The surface this binder covers is mostly helical. It belongs to a tail fiber assembly protein from Enterobacteriaceae, and it offers a tryptophan, a tyrosine and several aliphatic side chains, with arginines alongside. The binder is a nanobody (VHH) of 116 residues.

Target sequence: MFKDGAVIKRIYTADEQQQQAESQKAALLSEAESVIQPLERAVRLNMATDEERSRLEAWERYSVLVSRVDPGKS

Starting nanobody: QLQLVESGGGLVQAGGSMRLSCAASGTDFIYEMGWHRQAPGKQRELVAKIDVDRTYYDDSVKGRFTISRDNTKNTVYLQMNSLKVEDTAVYYCAAKLTPNRDPDYWGQGTQVTVSS

Here is the predicted structure of the unmutated complex.
Amino acid sequence: MFKDGAVIKRIYTADEQQQQAESQKAALLSEAESVIQPLERAVRLNMATDEERSRLEAWERYSVLVSRVDPGKS
Amino acid sequence: QLQLVESGGGLVQAGGSMRLSCAASGTDFIYEMGWHRQAPGKQRELVAKIDVDRTYYDDSVKGRFTISRDNTKNTVYLQMNSLKVEDTAVYYCAAKLTPNRDPDYWGQGTQVTVSS
Repeated sequence: MFKDGAVIKRIYTADEQQQQAESQKAALLSEAESVIQPLERAVRLNMATDEERSRLEAWERYSVLVSRVDPGKS
Repeated sequence: QLQLVESGGGLVQAGGSMRLSCAASGTDFIYEMGWHRQAPGKQRELVAKIDVDRTYYDDSVKGRFTISRDNTKNTVYLQMNSLKVEDTAVYYCAAKLTPNRDPDYWGQGTQVTVSS
């Protein structure tokens, strides 16, 4: 046993923490873009169902929220 | 991976108040957290949910329940006021990592019993 009842937390440098957060944010935004693009196309071509329009709005909101995350904060 | 741990449930008289807590552990970005409940013989139903700053409440609890989120602790709370016998249920915390239709993670549930 190293520390009874303690959670052994991996300690990253400030630079490593910042880089991990930035990479995670970029990945989330990339995923959001991949979902958004076909839905935007469906809406632009007037081919979207009501469900697809609602889904587009939810993912666009998600993308905005993620874009506002401070990578050093989370 | 994410774990959700509820606390705060128990027995309370009708008209009383109770606060539930749900702590999320893990490093994932969490888009939305919420509370669902399941009364005996009924299907699980959404009670309240919150993302960064937008909330939703089922009509049956609107004005009586308040959901809030403490991002510094990755914890969501459900303040339940003016409790009624029909609020008796197991309350489950749930989390969505993305705007999917269904939650990705569920807690174990905490019993809330409202006596008349």

Numbering runs sequentially along each chain and follows no antibody scheme. Every structure and every effect of a mutation here is inferred from computer predictions, with nothing measured.

At the start, all three binding loops touch the target. In CDR1, Phe29 rests against the target's Leu28, Tyr62, Val66 and Val69, and Tyr31 against its Tyr62 and Leu65. In CDR2, Val52 meets target Leu65, while Asp51 and Asp53 form salt bridges with target Arg61, which also lies against the binder's like-charged Arg54. In CDR3, Thr98 touches target Trp59, and Pro99 sits on target Ala58, Trp59 and Tyr62. Each trial mutates the best design so far, the incumbent, and is compared with it.

## Trial 1: Asp53Leu/Leu97Met

The Asp53Leu/Leu97Met variant is predicted to bind the target worse. Leucine has no charge with which to replace the salt bridge from Asp53 to target Arg61, a plausible cost, whereas Leu97 only grazes target Tyr62. The variant has no reliable modelled pose, so its own contacts are unknown.

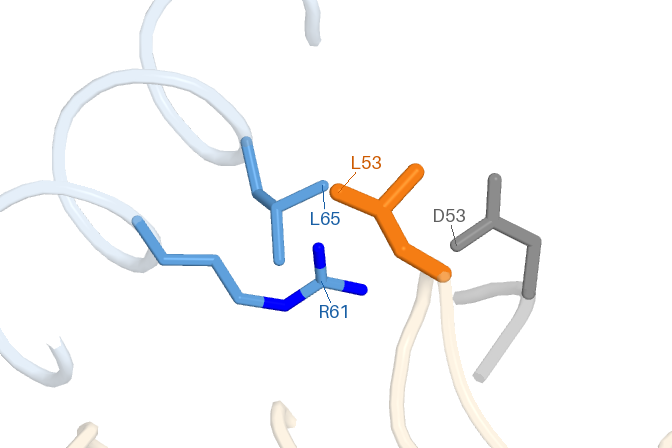
Asp53Leu laid onto the earlier pose, with the old side chain gray, the new one orange, and target Arg61 and Leu65 blue. In every panel, a dashed line is a polar contact in that particular model; a bond that most other predictions lack is treated as absent in the text.

## Trial 2: Tyr31Phe/Asp51Glu/Thr98Ile

Binding under Tyr31Phe/Asp51Glu/Thr98Ile is predicted to be impaired. The mutations remove a hydroxyl from the ring beside target Tyr62 and Leu65, lengthen an acid paired with target Arg61, and add bulk at target Trp59. With three loops altered and no dependable pose, the cause stays open.

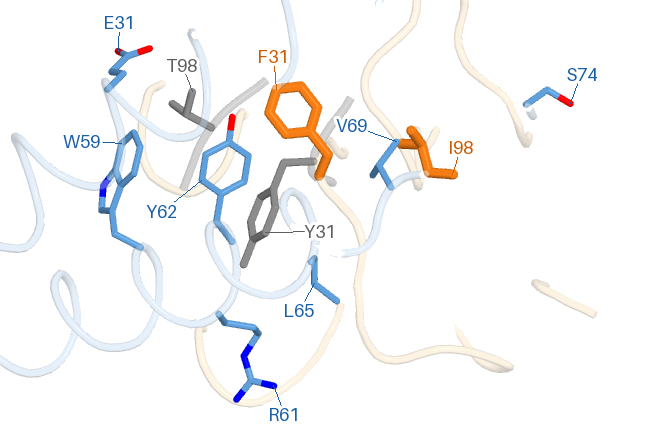
Tyr31Phe and Thr98Ile, with target residues including Trp59, Tyr62 and Leu65.

## Trial 3: Asp51Glu/Arg54Thr

The expected effect of Asp51Glu/Arg54Thr on affinity is detrimental. Removing the binder's positive charge near target Arg61 might seem helpful, but Arg54 also packs against that residue, and a short threonine may not reach it. The variant cannot be placed firmly enough to check.

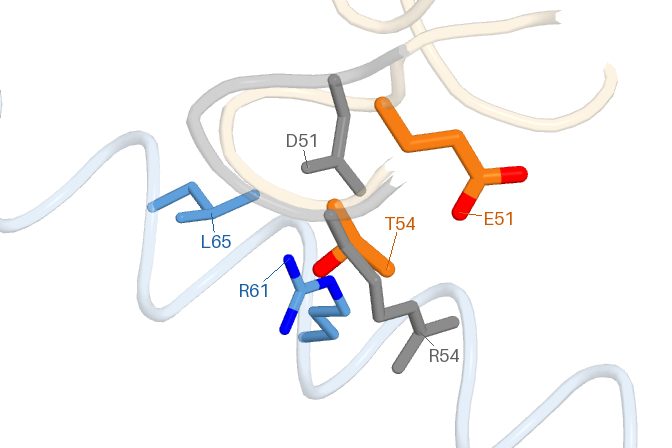
Arg54Thr and Asp51Glu laid onto the earlier pose, beside target Arg61 and Leu65.

## Trial 4: Asp51Glu/Asn100Asp

The Asp51Glu/Asn100Asp variant is predicted to bind better. Where Asn100 only brushes target Trp59, Asp100 packs against it, hydrogen-bonds to it and forms a salt bridge with target Arg55. Glu51 keeps the bridge to target Arg61, while the binder's Tyr31 loses touch with target Leu65.

Aspartate is about the size of asparagine but complements the arginine's charge, making it the likelier source of the gain, although it is not tested alone. Both mutations are carried forward.

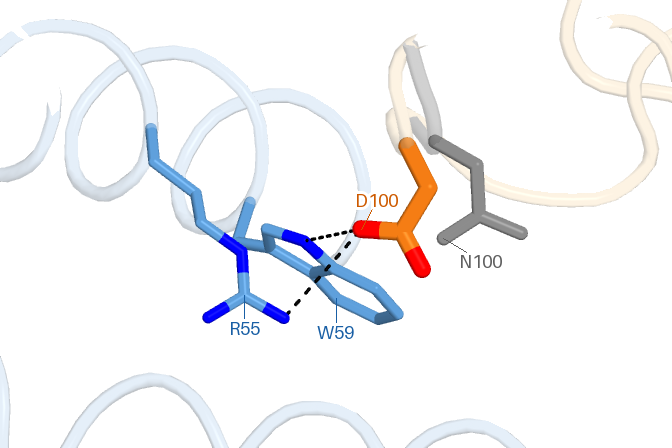
Asn100Asp with target Arg55 and Trp59.

## Trial 5: Phe29Trp/Thr98Val/Pro99Leu

Under Phe29Trp/Thr98Val/Pro99Leu, predicted binding is impaired. Tryptophan may be too bulky where Phe29 meets target Tyr62, Val66 and Val69. Beside target Trp59, CDR3 loses both a hydroxyl and the proline ring that restrains its backbone. No trustworthy pose emerges to separate these possibilities.

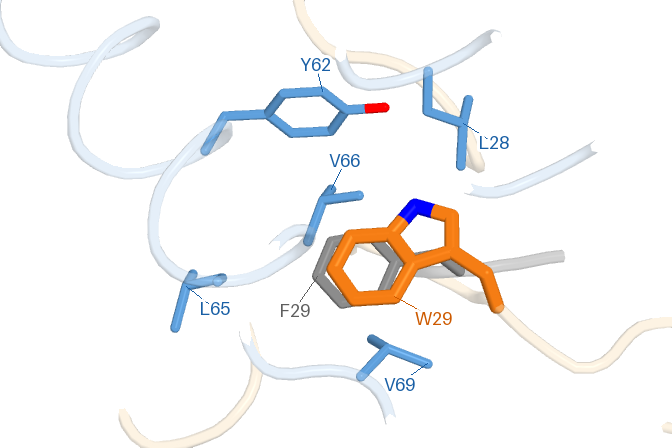
Phe29Trp among target Leu28, Tyr62, Leu65, Val66 and Val69.

## Trial 6: Glu51Thr/Leu97Val

The computed effect of Glu51Thr/Leu97Val on affinity is detrimental. Thr51 makes no lasting contact where glutamate bridges to target Arg61, and Val97 skims target Tyr62 just as leucine does. The lost charge pair is the most visible explanation, though valine could also affect the shape of CDR3.

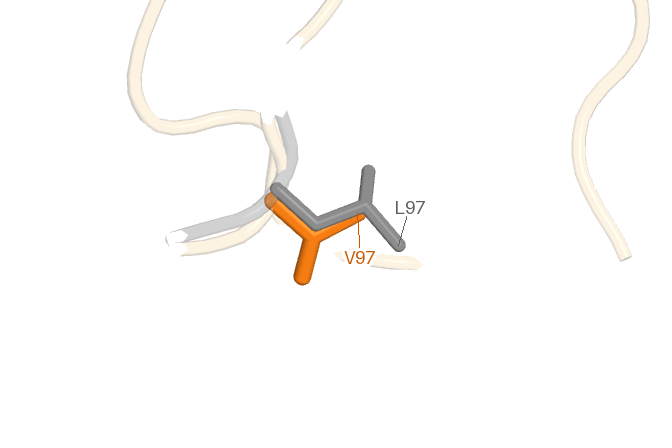
Leu97Val, with no target residue near enough to be drawn.

## Trial 7: Asp53Thr/Leu97Asn

The Asp53Thr/Leu97Asn variant is expected to bind worse. Threonine cannot keep the salt bridge to target Arg61, and asparagine puts a polar group in place of a greasy one near target Tyr62. The pose is uncertain, and either change could be responsible.

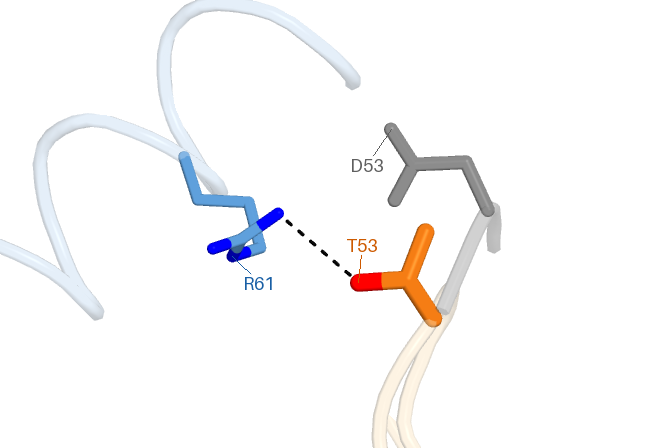
Asp53Thr beside target Arg61.

## Trial 8: Phe29Val/Arg54Gln/Asp100Ile

Binding under Phe29Val/Arg54Gln/Asp100Ile is predicted to be severely impaired. Valine offers less surface than Phe29 to the target's hydrophobic patch, glutamine removes the positive charge near target Arg61, and isoleucine cannot make the polar bonds to target Arg55 and Trp59. Several losses probably add up, though no clear pose shows them.

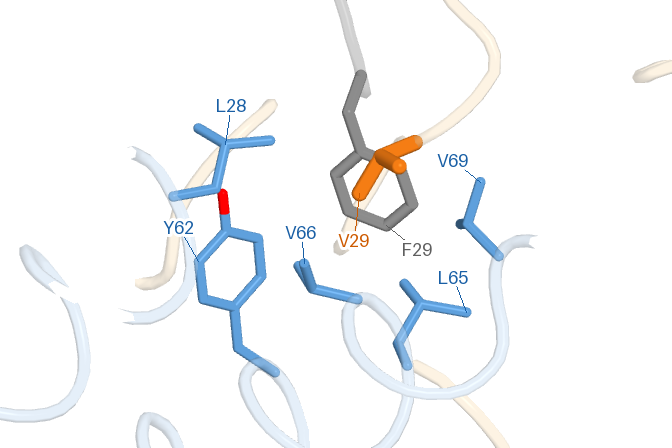
Phe29Val with target Leu28, Tyr62, Leu65, Val66 and Val69.

## Trial 9: Asp53Gln/Leu97Met

For Asp53Gln/Leu97Met, the predicted effect on affinity is unfavorable. Glutamine can hydrogen-bond but brings no charge to target Arg61, and the variant finds no settled pose. Leucine, threonine and glutamine at binder position 53 all suggest that the acid matters. Each comes with a change to the binder's Leu97, however, which could count despite its faint contact with target Tyr62.

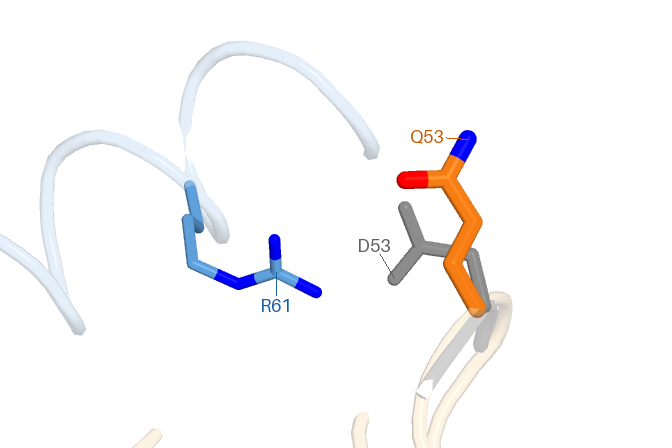
Asp53Gln next to target Arg61.

## Trial 10: Lys96Arg/Thr98Gly/Asp100Tyr

The Lys96Arg/Thr98Gly/Asp100Tyr variant is predicted to bind far worse. Lys96 has no regular target contact to lose, but glycine removes a side chain from against target Trp59, and tyrosine gives up the charge that pairs with target Arg55. A looser, less anchored CDR3 is a reasonable guess in the absence of a reliable pose.

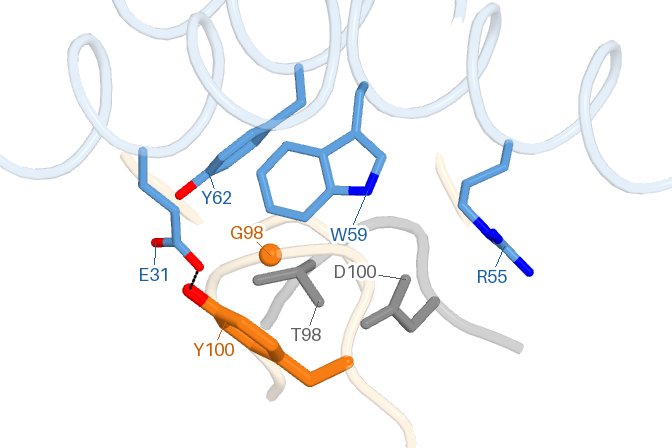
Asp100Tyr and Thr98Gly with target Glu31, Arg55, Trp59 and Tyr62.

## Trial 11: Thr98Val/Pro99Phe

Modelled binding under Thr98Val/Pro99Phe is greatly impaired. Valine roughly keeps threonine's shape beside target Trp59, whereas phenylalanine is much larger than the proline nestled against target Ala58, Trp59 and Tyr62. Suspicion falls on losing the proline, but the new contacts are unresolved and, as in trial 5, Thr98Val comes along too.

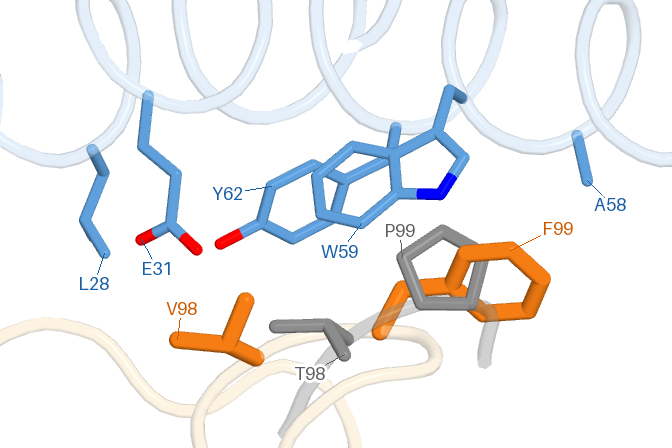
Pro99Phe and Thr98Val, with target residues including Ala58, Trp59 and Tyr62.

## Trial 12: Asp53Trp/Asp100Met

The expected effect of Asp53Trp/Asp100Met on affinity is strongly detrimental. Two acids become larger, uncharged residues, forfeiting their salt bridges to target Arg61 and Arg55. The variant cannot be positioned with confidence, but losing an anchor in each of two loops would fit so large a drop.

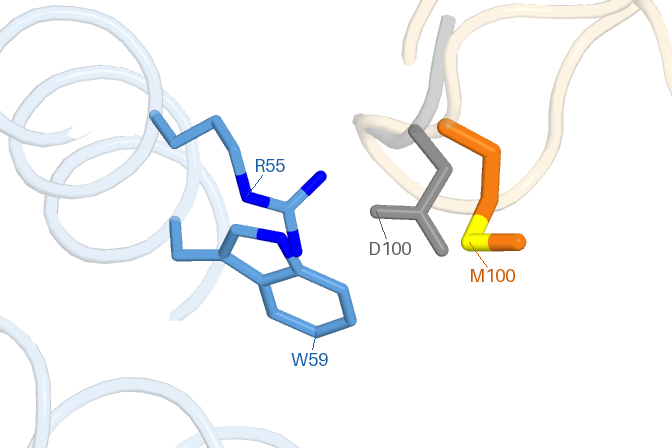
Asp100Met beside target Arg55 and Trp59.

## Trial 13: Tyr31Ser/Leu97Phe

The Tyr31Ser/Leu97Phe variant is predicted to bind much worse. Serine strips away the ring that Tyr31 lays against target Tyr62, while phenylalanine adds bulk where leucine hardly reaches that same residue. Lost packing and a crowded CDR3 are both possible, and the pose is too doubtful to decide.

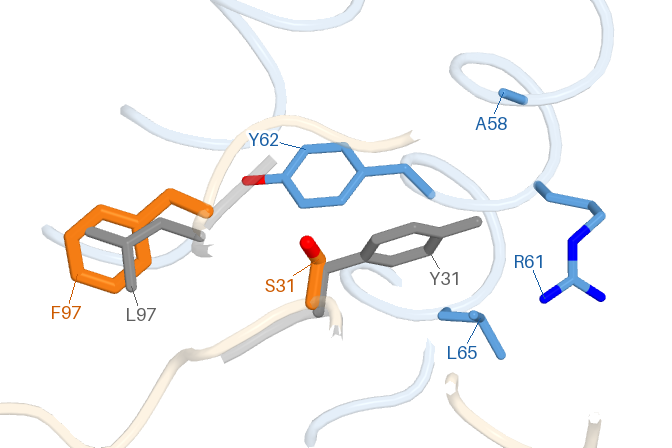
Tyr31Ser and Leu97Phe laid onto the earlier pose, with target Ala58, Arg61, Tyr62 and Leu65.

## Trial 14: Phe29Trp/Val52Leu/Pro99Glu

Binding under Phe29Trp/Val52Leu/Pro99Glu is expected to be sharply impaired. Larger side chains replace Phe29 on the hydrophobic patch and Val52 at target Leu65. Glutamate brings a charge to proline's largely nonpolar seat on target Ala58, Trp59 and Tyr62, where shedding its water would probably be costly. No firm pose is available to confirm this.

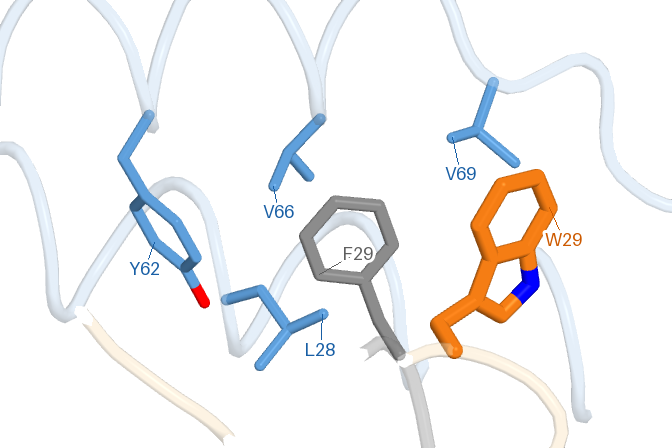
Phe29Trp laid onto the earlier pose, among target Leu28, Tyr62, Val66 and Val69.

## Trial 15: Phe29Tyr/Tyr31Phe/Thr98Leu

The predicted effect of Phe29Tyr/Tyr31Phe/Thr98Leu on affinity is beneficial. Tyr29 keeps target Val66 and Val69, leaves target Tyr62, and reaches target Gln24, Lys25 and Leu28. Phe31 holds on to target Tyr62 and adds Ala58, while Leu98 spans target Trp59 and Tyr62. Elsewhere, the binder's Asp28 now touches target Val69, and its Val52 touches target Arg61.

Broader packing probably explains the gain, though no single mutation can claim it. Tyr31Phe also appears in the unsuccessful trial 2, alongside isoleucine at position 98, so context and side-chain shape seem to matter. All three mutations join the incumbent.

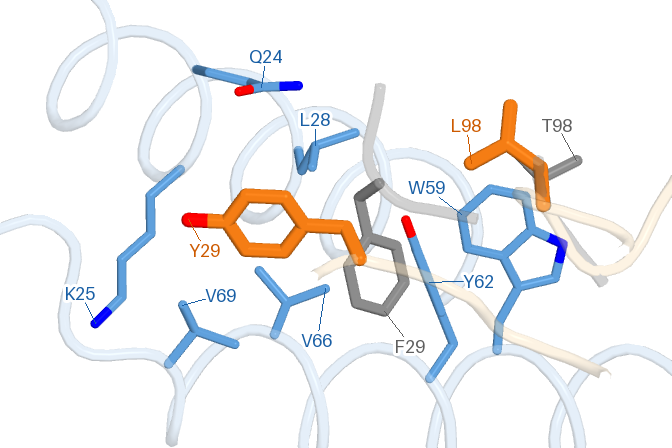
Phe29Tyr and Thr98Leu, with target residues including Gln24, Lys25, Leu28, Trp59 and Tyr62.

## Trial 16: Asp28Glu/Arg101Ser/Pro103Ile

The Asp28Glu/Arg101Ser/Pro103Ile variant is predicted to bind better. One carbon longer than aspartate, Glu28 stays on target Val69 and also reaches target Ser74. Binder positions 101 and 103 make no persistent target contact before or after, so contacts cannot explain any part they play. All three mutations are kept.

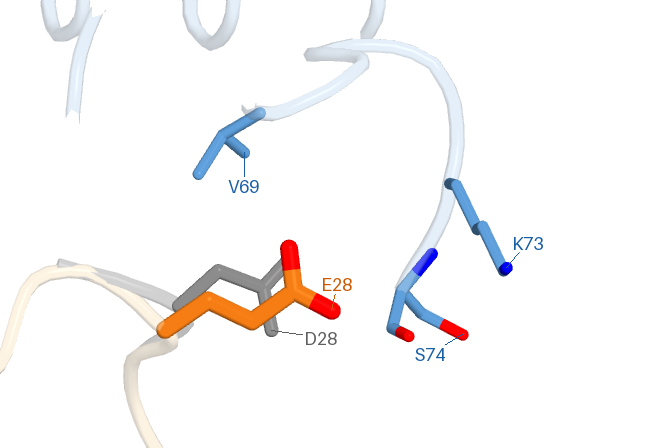
Asp28Glu with target Val69, Lys73 and Ser74.

## The resulting design

The best design overall comes from trial 16 and carries Asp28Glu/Phe29Tyr/Tyr31Phe/Asp51Glu/Thr98Leu/Asn100Asp/Arg101Ser/Pro103Ile. It is predicted to bind far better than the starting nanobody, with moderate confidence in the modelled interface.

Final sequence: QLQLVESGGGLVQAGGSMRLSCAASGTEYIFEMGWHRQAPGKQRELVAKIEVDRTYYDDSVKGRFTISRDNTKNTVYLQMNSLKVEDTAVYYCAAKLLPDSDIDYWGQGTQVTVSS

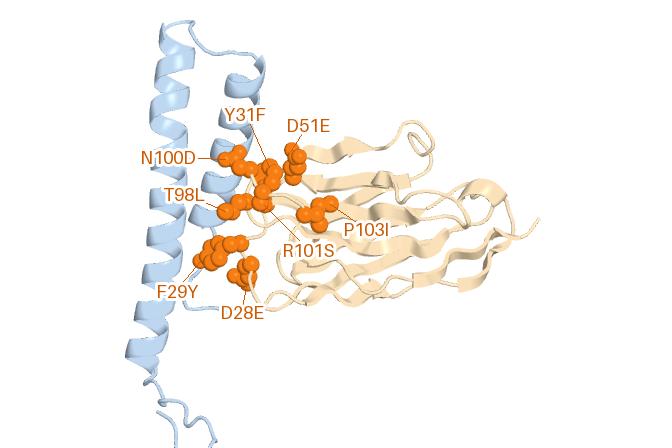
The whole final complex, with the target pale blue, the binder pale orange, and side chains that differ from the start as orange spheres.

## What this target wants

The predictions favor a hydrophobic center with acids at its flanks. In the center, the binder's Phe31, Leu98 and Pro99 cover target Ala58, Trp59 and Tyr62 with an aromatic ring, a medium aliphatic chain and a compact proline. A single aromatic ring at binder position 29 covers target Leu28, Val66 and Val69, Val52 meets target Arg61 and Leu65, and Glu28 extends the edge to target Ser74.

On the flanks, they favor aspartate at binder position 53 for target Arg61, and at position 100 for target Arg55 and Trp59. The binder's Arg54 ends up paired with target Glu57, despite staying near target Arg61. The case for an acid at binder position 51 is weaker, since its earlier salt bridge is not among the final contacts.

Because the mutations always come in groups, the cautions for the binder are inferences. The predictions discourage neutralizing Asp53 or Asp100, replacing Pro99 or Leu97, putting tryptophan or valine at position 29, and cutting position 31 down to serine or position 98 to glycine.